# Reading an antibody interface on a Streptomyces DUF4279 protein

The surface this antibody covers is a stretch of β-strands edged by loops. The strands display a tryptophan among mostly small side chains, while the loops offer a proline flanked by glycines and several acidic residues. The target is a DUF4279 domain-containing protein from Streptomyces, and the binder is an antibody Fv.

Target sequence: MSTSLVVSGQEVDSASLLAELRLAGSDDFSSAKGVDVCSGPGWATLSVDERHSASADEQAAELVALLTPRRPALDALRKAGRSVKVDVAGVAESGSKLALSPGVLAGLAELGLPVTFTTVRASGEDEEDPLAWLG

Starting design: VH: QVQLVQSGAEVKKPGASVKVSCKASGYTFTDNFMHWVRQAPGQGLEWMGYIMTDNGWAKYAQNFQDRVTMTRDTSISTAYMELSRLRSDDTAVYYCARDEDELFKPFLAYWGQGTTVTVSS VL: DIVMSQSPSSLSASVGDRVTITCKSSQSRSSSHYGKDLFAWYQQKPGKSPKLLIYWADKRASGVPDRFSGSGSGTDFTLTISSLQPEDFATYYCQQANDELTFGQGTKLEIK

Backbone model:
């Protein structure tokens, strides 16, 4: 499970994300060892995963802490036509829960960050909807 | 069905330009990036760049940055690749290819049929 | 710059053989977000466009037979064909992504 700031759009890569968010060389990013940056064609991510924070709530709290002093940088990304959001990615098993505390939800709302959840089935064949034939 | 249909073969002289078209159908054209890949005779695949079809911004591979232009026309769901100052070693099959539907899947699931460009004196 | 090196450059095998093709990248490229390697395998038959076989290093694309499997992580990746069929004669390419896409040089598979 990981929770990421997802930035997409023109001229987005790992270096530009770090520069535009003013993370490169900053003390709080340097001490946030569990935070990882990745990029692909037209996107970049700032991620916290379960190796460093076990729950989505803890991961999101760490992102909110990094991003709160950088609210003007997030606003600048949006003004430049870039898309920003938070996505929680993980394997969803039956009966698993996703819980976000009121403090994390408030922090995400203050930053104007929509939240999405992306799941991958743990066992694809046996996770076909067994009730589809009851219709 | 997703289909990418490219323009026909071209024969060019050194120093000329070529513009290859790629007409898309079977999906919302502005939902994905369009990539261009070439293959010289007997050689491997060489990525040239992509265009974000929704806004027209393009990223070019370093080897092509000063000679390639990628554009699109959303009214006819068509992407274009123009390569200028052609040389004989630009002789290749040029493909358009669409990525997957998600940003984290930069993998080319759908390919055009290819356009042969021959550059000879 | 990412450098992709496939091995072998070519091979010959008989129908029914198990075939292994490897790809080594100069850099590890994964999506921390999905915990997936940004890595794919393609098949190309003579005169045809490439076809996506494997994405995220180990996921089969739609319609790809289960004799094709991908494995590996980080910088070392493997494509395996568990029981070679006559239609598997092709050239195979690995591909890794960052802000650009990089292909390996190809492996030509010839069937005896």
């Amino acid at each position: 499970m990981s929770t990421s700031l997802v930035v997409s759009g023109q001229e987005v890569d790992s270096a530009s994300l770090l520069a535009e968010l003013r993370l490169a060389g900053s003390d709080d990013f340097s001490s946030a060892k569990g935070v990882d940056v990745c990029s692909g064609p037209g996107w970049a991510t700032l991620s916290v995963d379960e190796r460093h924070s076990a729950s989505a709530d803890e991961q999101a709290a760490e992102l909110v802490a990094l991003l709160t002093p950088r609210r003007p940088a997030l606003d600048a990304l949006r003004k430049a036509g870039r898309s920003v959001k938070v996505d929680v990615a993980g394997v969803a098993e039956s009966g698993s829960k996703l819980a976000l505390s009121p403090g994390v939800l408030a922090g995400l709302a203050e930053l104007g960050l929509p939240v999405t959840f992306t799941t991958v089935r743990a066992s694809g064949e046996d996770e076909e909807d067994p009730l589809a034939w009851l219709g | 069905q997703v289909q990418l249909v490219q323009s026909g073969a071209e024969v060019k002289k050194p120093g000329a330009s070529v513009k290859v078209s790629c007409k898309a159908s079977g999906y919302t054209f502005t939902d994905n990036f369009m990539h261009w890949v070439r293959q010289a005779p007997g050689q491997g695949l060489e990525w040239m760049g992509y265009i974000m079809t929704d806004n027209g911004w393009a990223k070019y591979a370093q080897n092509f940055q000063d000679r390639v232009t990628m554009t699109r026309d959303t009214s006819i769901s068509t992407a274009y690749m123009e390569l200028s100052r052609l040389r004989s070693d630009d002789t290749a099959v040029y493909y358009c290819a669409r990525d997957e539907d998600e940003l984290f899947k930069p993998f080319l699931a759908y390919w055009g049929q290819g356009t042969t460009v021959t550059v000879s004196s | 710059d990412i450098v992709m090196s496939q091995s072998p450059s070519s091979l010959s095998a008989s129908v029914g053989d198990r075939v292994t093709i490897t790809c080594k990248s100069s850099q590890s490229r994964s999506s921390s977000h999905y915990g997936k390697d940004l890595f794919a395998w393609y098949q190309q038959k003579p005169g045809k466009s490439p076809k996506l076989l494997i994405y995220w290093a180990d996921k089969r694309a739609s319609g790809v037979p289960d004799r094709f499997s991908g494995s590996g992580s980080g910088t070392d990746f493997t494509l395996t064909i568990s029981s070679l069929q006559p239609e598997d004669f092709a050239t195979y390419y690995c591909q890794q992504a960052n802000d650009e896409l990089t292909f390996g040089q190809g492996t030509k598979l010839e069937i005896k």

Every structure and outcome here is computed, and none has been measured. Each trial makes one change to the parent, meaning the best design so far, and is ranked against it. Antibody residues are labelled heavy or light, and numbering runs sequentially along each chain.

## Contacts with the target's loops

Trial 1. What does heavy H35→T do? This CDR-H1 histidine only grazes target P41.

Result: The change is predicted to impair binding. The variant cannot be placed reliably on the target. So faint a contact hardly explains that, though the histidine may support neighbouring antibody residues.

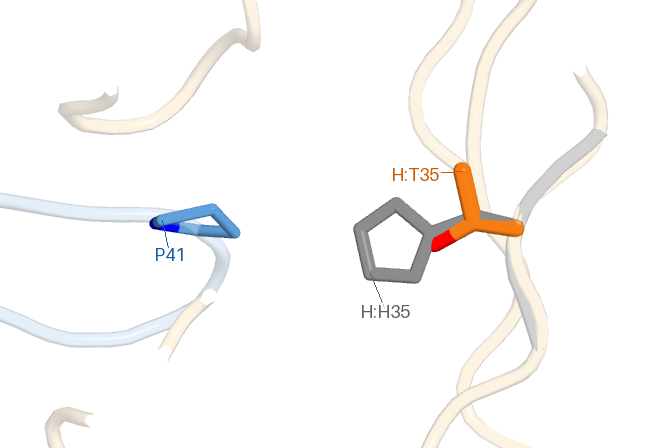
Heavy H35→T overlaid on the parent's pose, with the old side chain gray, the new one orange and target P41 blue. Each close-up shows one of several predicted models, with close polar atoms joined by dashes; the discussion ignores those that don't recur across predictions.

Trial 2. How does heavy W57→H fare? The tryptophan, in CDR-H2, rests against target Q10 and E11.

Result: It scores below the parent, with no dependable binding position. The smaller ring probably covers too little of this loop.

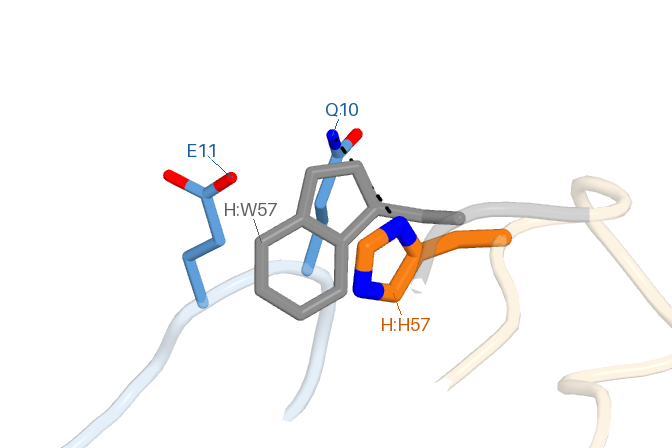
Heavy W57→H beside target Q10 and E11.

Trial 3. What happens with heavy Y50→W? This CDR-H2 tyrosine lies against target P41 and hydrogen-bonds to the backbone of target G42.

Result: The swap is expected to reduce affinity. No clear arrangement emerges, plausibly because tryptophan cannot reproduce the placement of tyrosine's ring and hydroxyl.

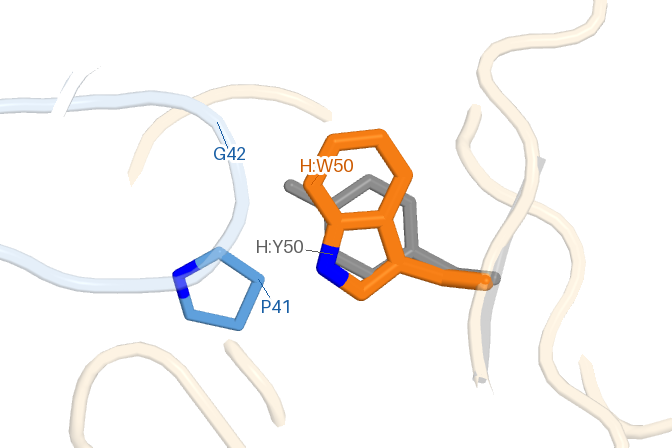
Heavy Y50→W overlaid on the parent's pose, with target P41 and G42.

Trial 4. What comes of reversing a charge with light D99→R? The CDR-L3 aspartate sits near target D13, which is also negative.

Result: The reversal is predicted to be deleterious, and the modelled complex is uncertain. Charge alone would suggest the opposite, so the contacts do not explain this outcome.

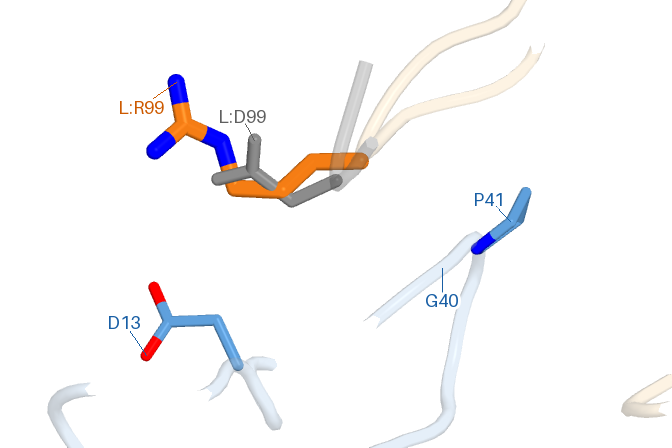
Light D99→R with target D13, G40 and P41.

Trial 5. How does heavy Y50→D compare? It puts a short acid in place of the ring that meets target P41 and G42.

Result: This variant ranks below the parent and has no reliable placement. Taken with the tryptophan variant, it suggests that the site favors tyrosine's particular shape and hydrogen bond.

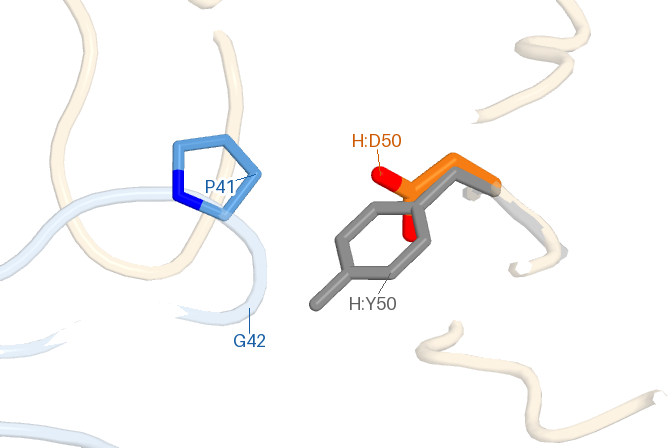
Heavy Y50→D superimposed on the parent's pose, near target P41 and G42.

Trial 6. What is the effect of heavy M52→W? The CDR-H2 methionine nestles against target G9 and G42.

Result: Predicted binding is impaired, leaving the antibody's position unresolved. Glycines allow a close approach to the backbone, where a flexible methionine may fit better than a bulky ring.

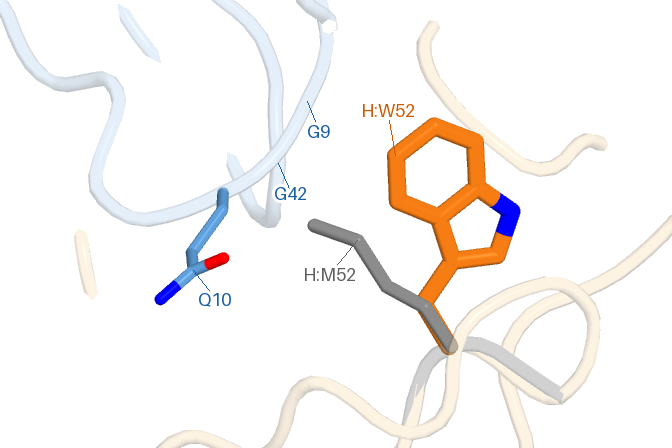
Heavy M52→W overlaid on the parent's pose, with target G9, Q10 and G42.

## The strand face and its rim

Trial 7. What does light H33→L do? This CDR-L1 histidine touches target S4, D87 and A89. It hydrogen-bonds to the first two and, through its backbone, to target S2.

Result: Leucine is expected to reduce affinity. No trustworthy complex emerges, probably because a hydrocarbon side chain cannot satisfy the polar partners.

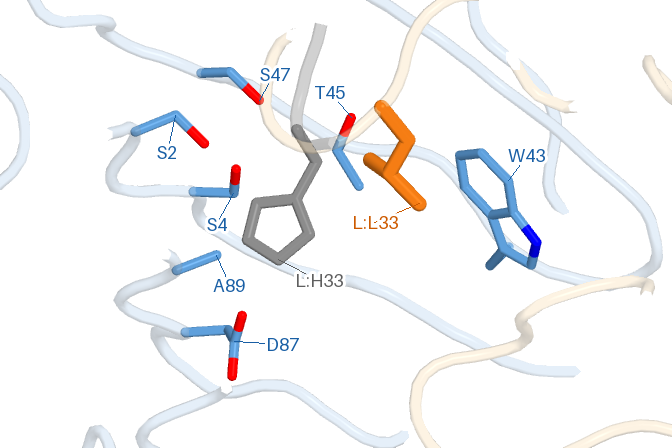
Light H33→L among target residues including S2, S4, D87 and A89.

Trial 8. Where does heavy W57→S rank? Serine replaces the broad ring covering target Q10 and E11.

Result: It scores below the parent, with its binding geometry in doubt. Both smaller replacements point to a likely need for tryptophan's large surface.

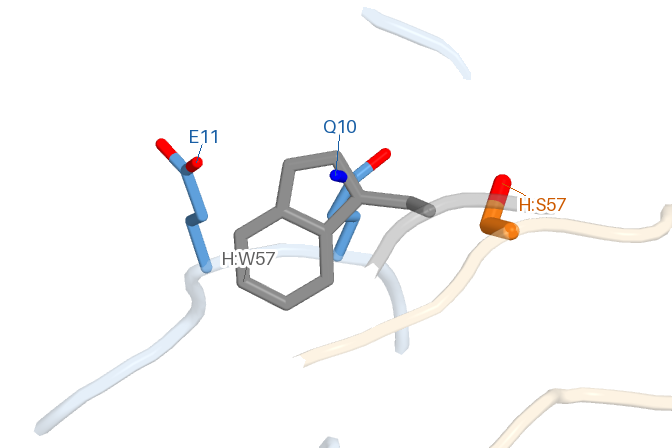
Heavy W57→S next to target Q10 and E11.

Trial 9. What follows from light N98→G? The CDR-L3 asparagine just brushes target S39, G40 and P41.

Result: The prediction is deleterious, with no well-defined docking. The contacts offer little explanation, although glycine might loosen the antibody loop.

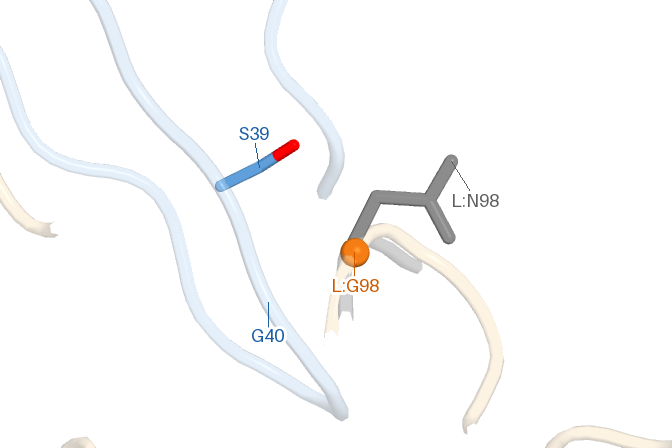
Light N98→G near target S39 and G40.

Trial 10. How does light H33→K fare? It puts a positive charge where histidine bonds to target S4 and the acidic D87.

Result: Lysine is predicted to impair binding, and its placement is unreliable. Since neither leucine nor lysine substitutes, histidine's compact, polar ring seems to matter.

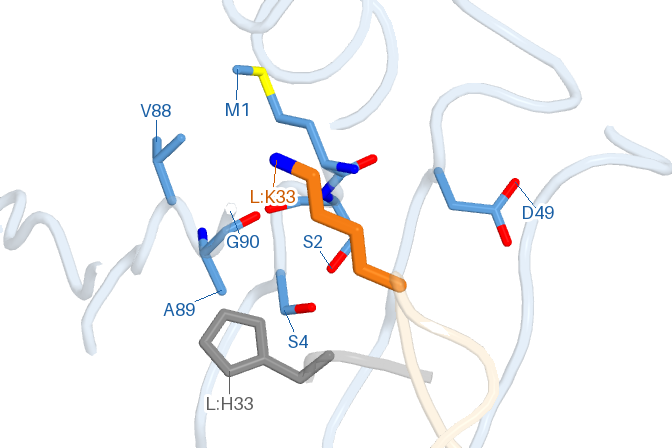
Light H33→K laid over the parent's pose, with target residues including S2, S4, D49 and A89.

Trial 11. What happens with light S32→H? This CDR-L1 serine touches target D36 and hydrogen-bonds to it.

Result: The change is predicted to be beneficial and is carried forward. Histidine stays against target D36 without the hydrogen bond, and the antibody shifts. Light H33 gains contact with target V88 but loses its backbone bond to target S2. Light K59 bonds to the backbone of target A122, while heavy F104 leaves target V6. The benefit may come from this overall repositioning.

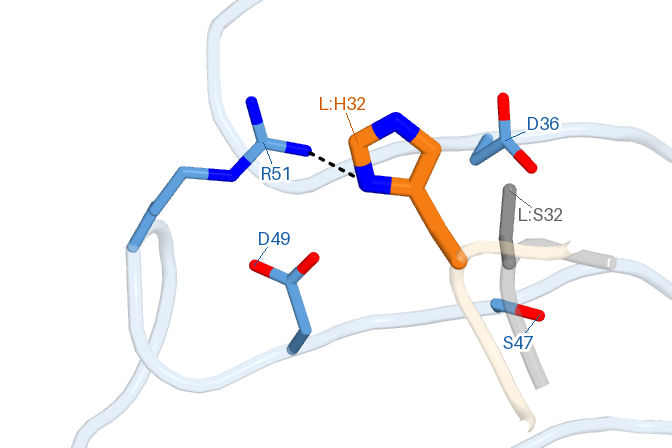
Light S32→H with target D36, S47, D49 and R51.

Trial 12. What does light S31→F do? The neighbouring serine makes only glancing contact with target C38.

Result: It is expected to enhance affinity greatly, and the variant becomes the parent. Phenylalanine settles against target C38, W43 and T45, probably burying nonpolar surface that serine leaves uncovered. Heavy F33, M52 and F104 pick up contacts with target P41, Q10 and V6, respectively. The recent links to target V88 and A122 disappear.

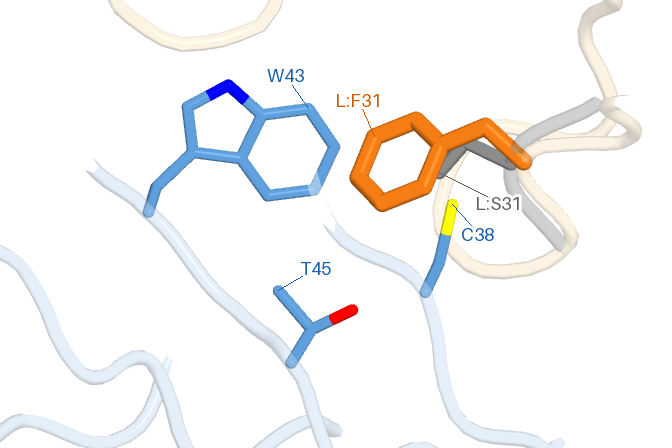
Light S31→F beside target C38, W43 and T45.

## The acidic tail and the adjoining strands

Trial 13. How does light K59→I compare? This CDR-L2 lysine scarcely reaches target R121.

Result: Isoleucine is predicted to improve binding and is kept. It lies against target R121 and E125, while light D58 meets target S123 and light R60 meets target D126. Removing a positive charge near arginine, and adding nonpolar surface, may let the target's tail draw closer.

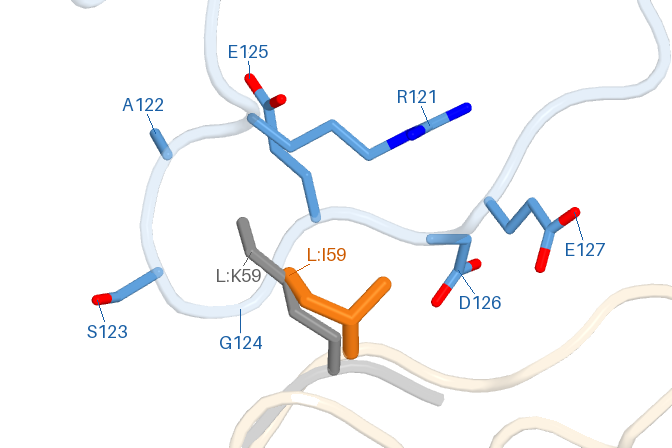
Light K59→I alongside target R121 through E127.

Trial 14. What is the effect of heavy F104→I? The CDR-H3 phenylalanine presses on target V6, W43 and T45.

Result: The variant scores below the parent. Isoleucine only skims target V6 and W43, suggesting that a hydrophobic side chain here also needs the ring's reach.

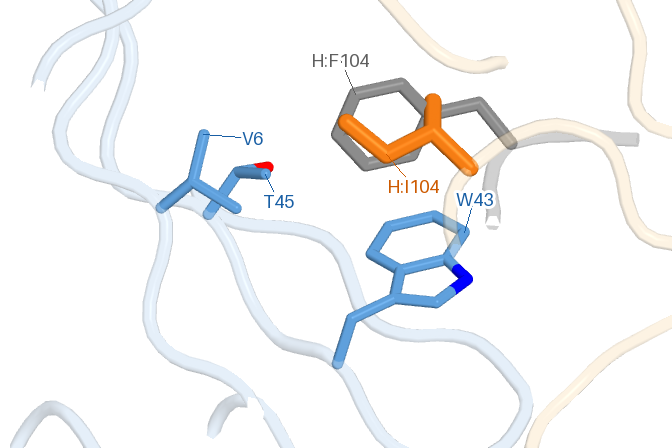
Heavy F104→I with target V6, W43 and T45.

Trial 15. What comes of light S30→Y? This CDR-L1 serine has marginal contact with target D36 and C38.

Result: It scores above the parent and replaces it. The tyrosine has no consistent target contact, but heavy L103 now touches target S8 and light H32 hydrogen-bonds to target R51. The effect is presumably indirect, perhaps through loop shape.

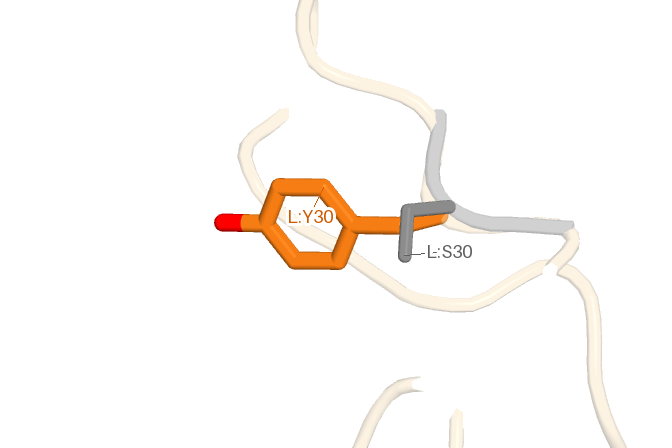
Light S30→Y, with no target residue near enough to draw.

Trial 16. What does removing a hydroxyl with light Y34→F do? The CDR-L1 tyrosine covers target A89, T118 and V120.

Result: The change is predicted to be neutral, so tyrosine stays. Phenylalanine keeps the same partners, suggesting that the ring does most of the work. Light R60 gains a bond to the backbone of target G124. Heavy F33 leaves target P41, and heavy L103 loses both its contact with target S8 and its backbone bond to target W43.

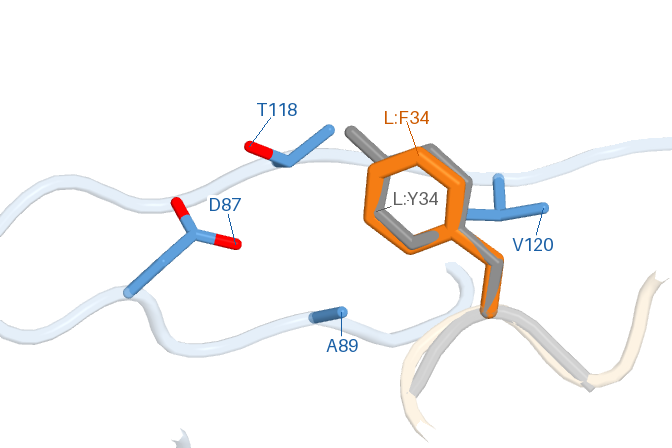
Light Y34→F near target D87, A89, T118 and V120.

Trial 17. Where does light S62→K rank? The CDR-L2 serine grazes target E127, E128 and D129.

Result: It scores about level with the parent and is not kept. Lysine touches target D129 without forming a salt bridge, and heavy L103 loses its backbone bond to target W43. A contact this peripheral may add little.

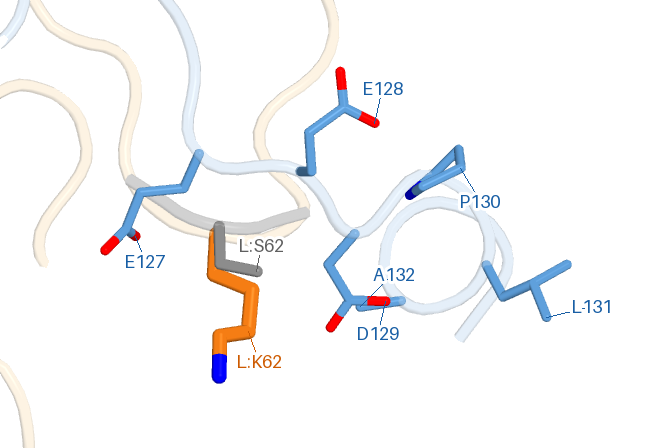
Light S62→K beside target E127 through A132.

## The whole interface

The best design carries light S30→Y, S31→F, S32→H and K59→I. It scores far above the start, and its interface is predicted with confidence.

Final design: VH: QVQLVQSGAEVKKPGASVKVSCKASGYTFTDNFMHWVRQAPGQGLEWMGYIMTDNGWAKYAQNFQDRVTMTRDTSISTAYMELSRLRSDDTAVYYCARDEDELFKPFLAYWGQGTTVTVSS VL: DIVMSQSPSSLSASVGDRVTITCKSSQSRYFHHYGKDLFAWYQQKPGKSPKLLIYWADIRASGVPDRFSGSGSGTDFTLTISSLQPEDFATYYCQQANDELTFGQGTKLEIK

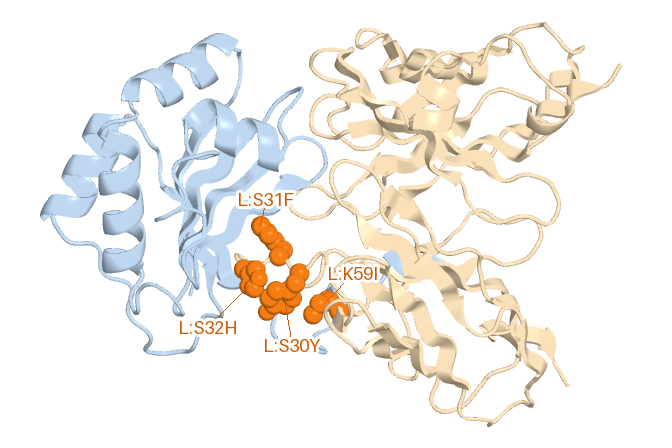
The final complex, with the target pale blue, the antibody pale orange and side chains that differ from the start as orange spheres.

On the strands, the predictions favor aromatic rings around target W43, supplied by light F31 and heavy F104. They also favor histidine at light 33 for target S4 and D87, histidine over serine at light 32, and tyrosine over serine at light 30. Either tyrosine or phenylalanine serves at light 34.

At the loops, they favor heavy Y50 against target P41 and G42, a flexible heavy M52 beside target G9, and a broad heavy W57 over target Q10 and E11. Along the tail, they prefer nonpolar isoleucine to lysine at light 59.

The predictions argue against shrinking the heavy chain's contacting rings, putting tryptophan at heavy 50 or 52, or trimming heavy H35 and light N98 merely because they touch so little. Although the target is acidic, adding positive charge at light 33, 62 or 99 brings no predicted gain.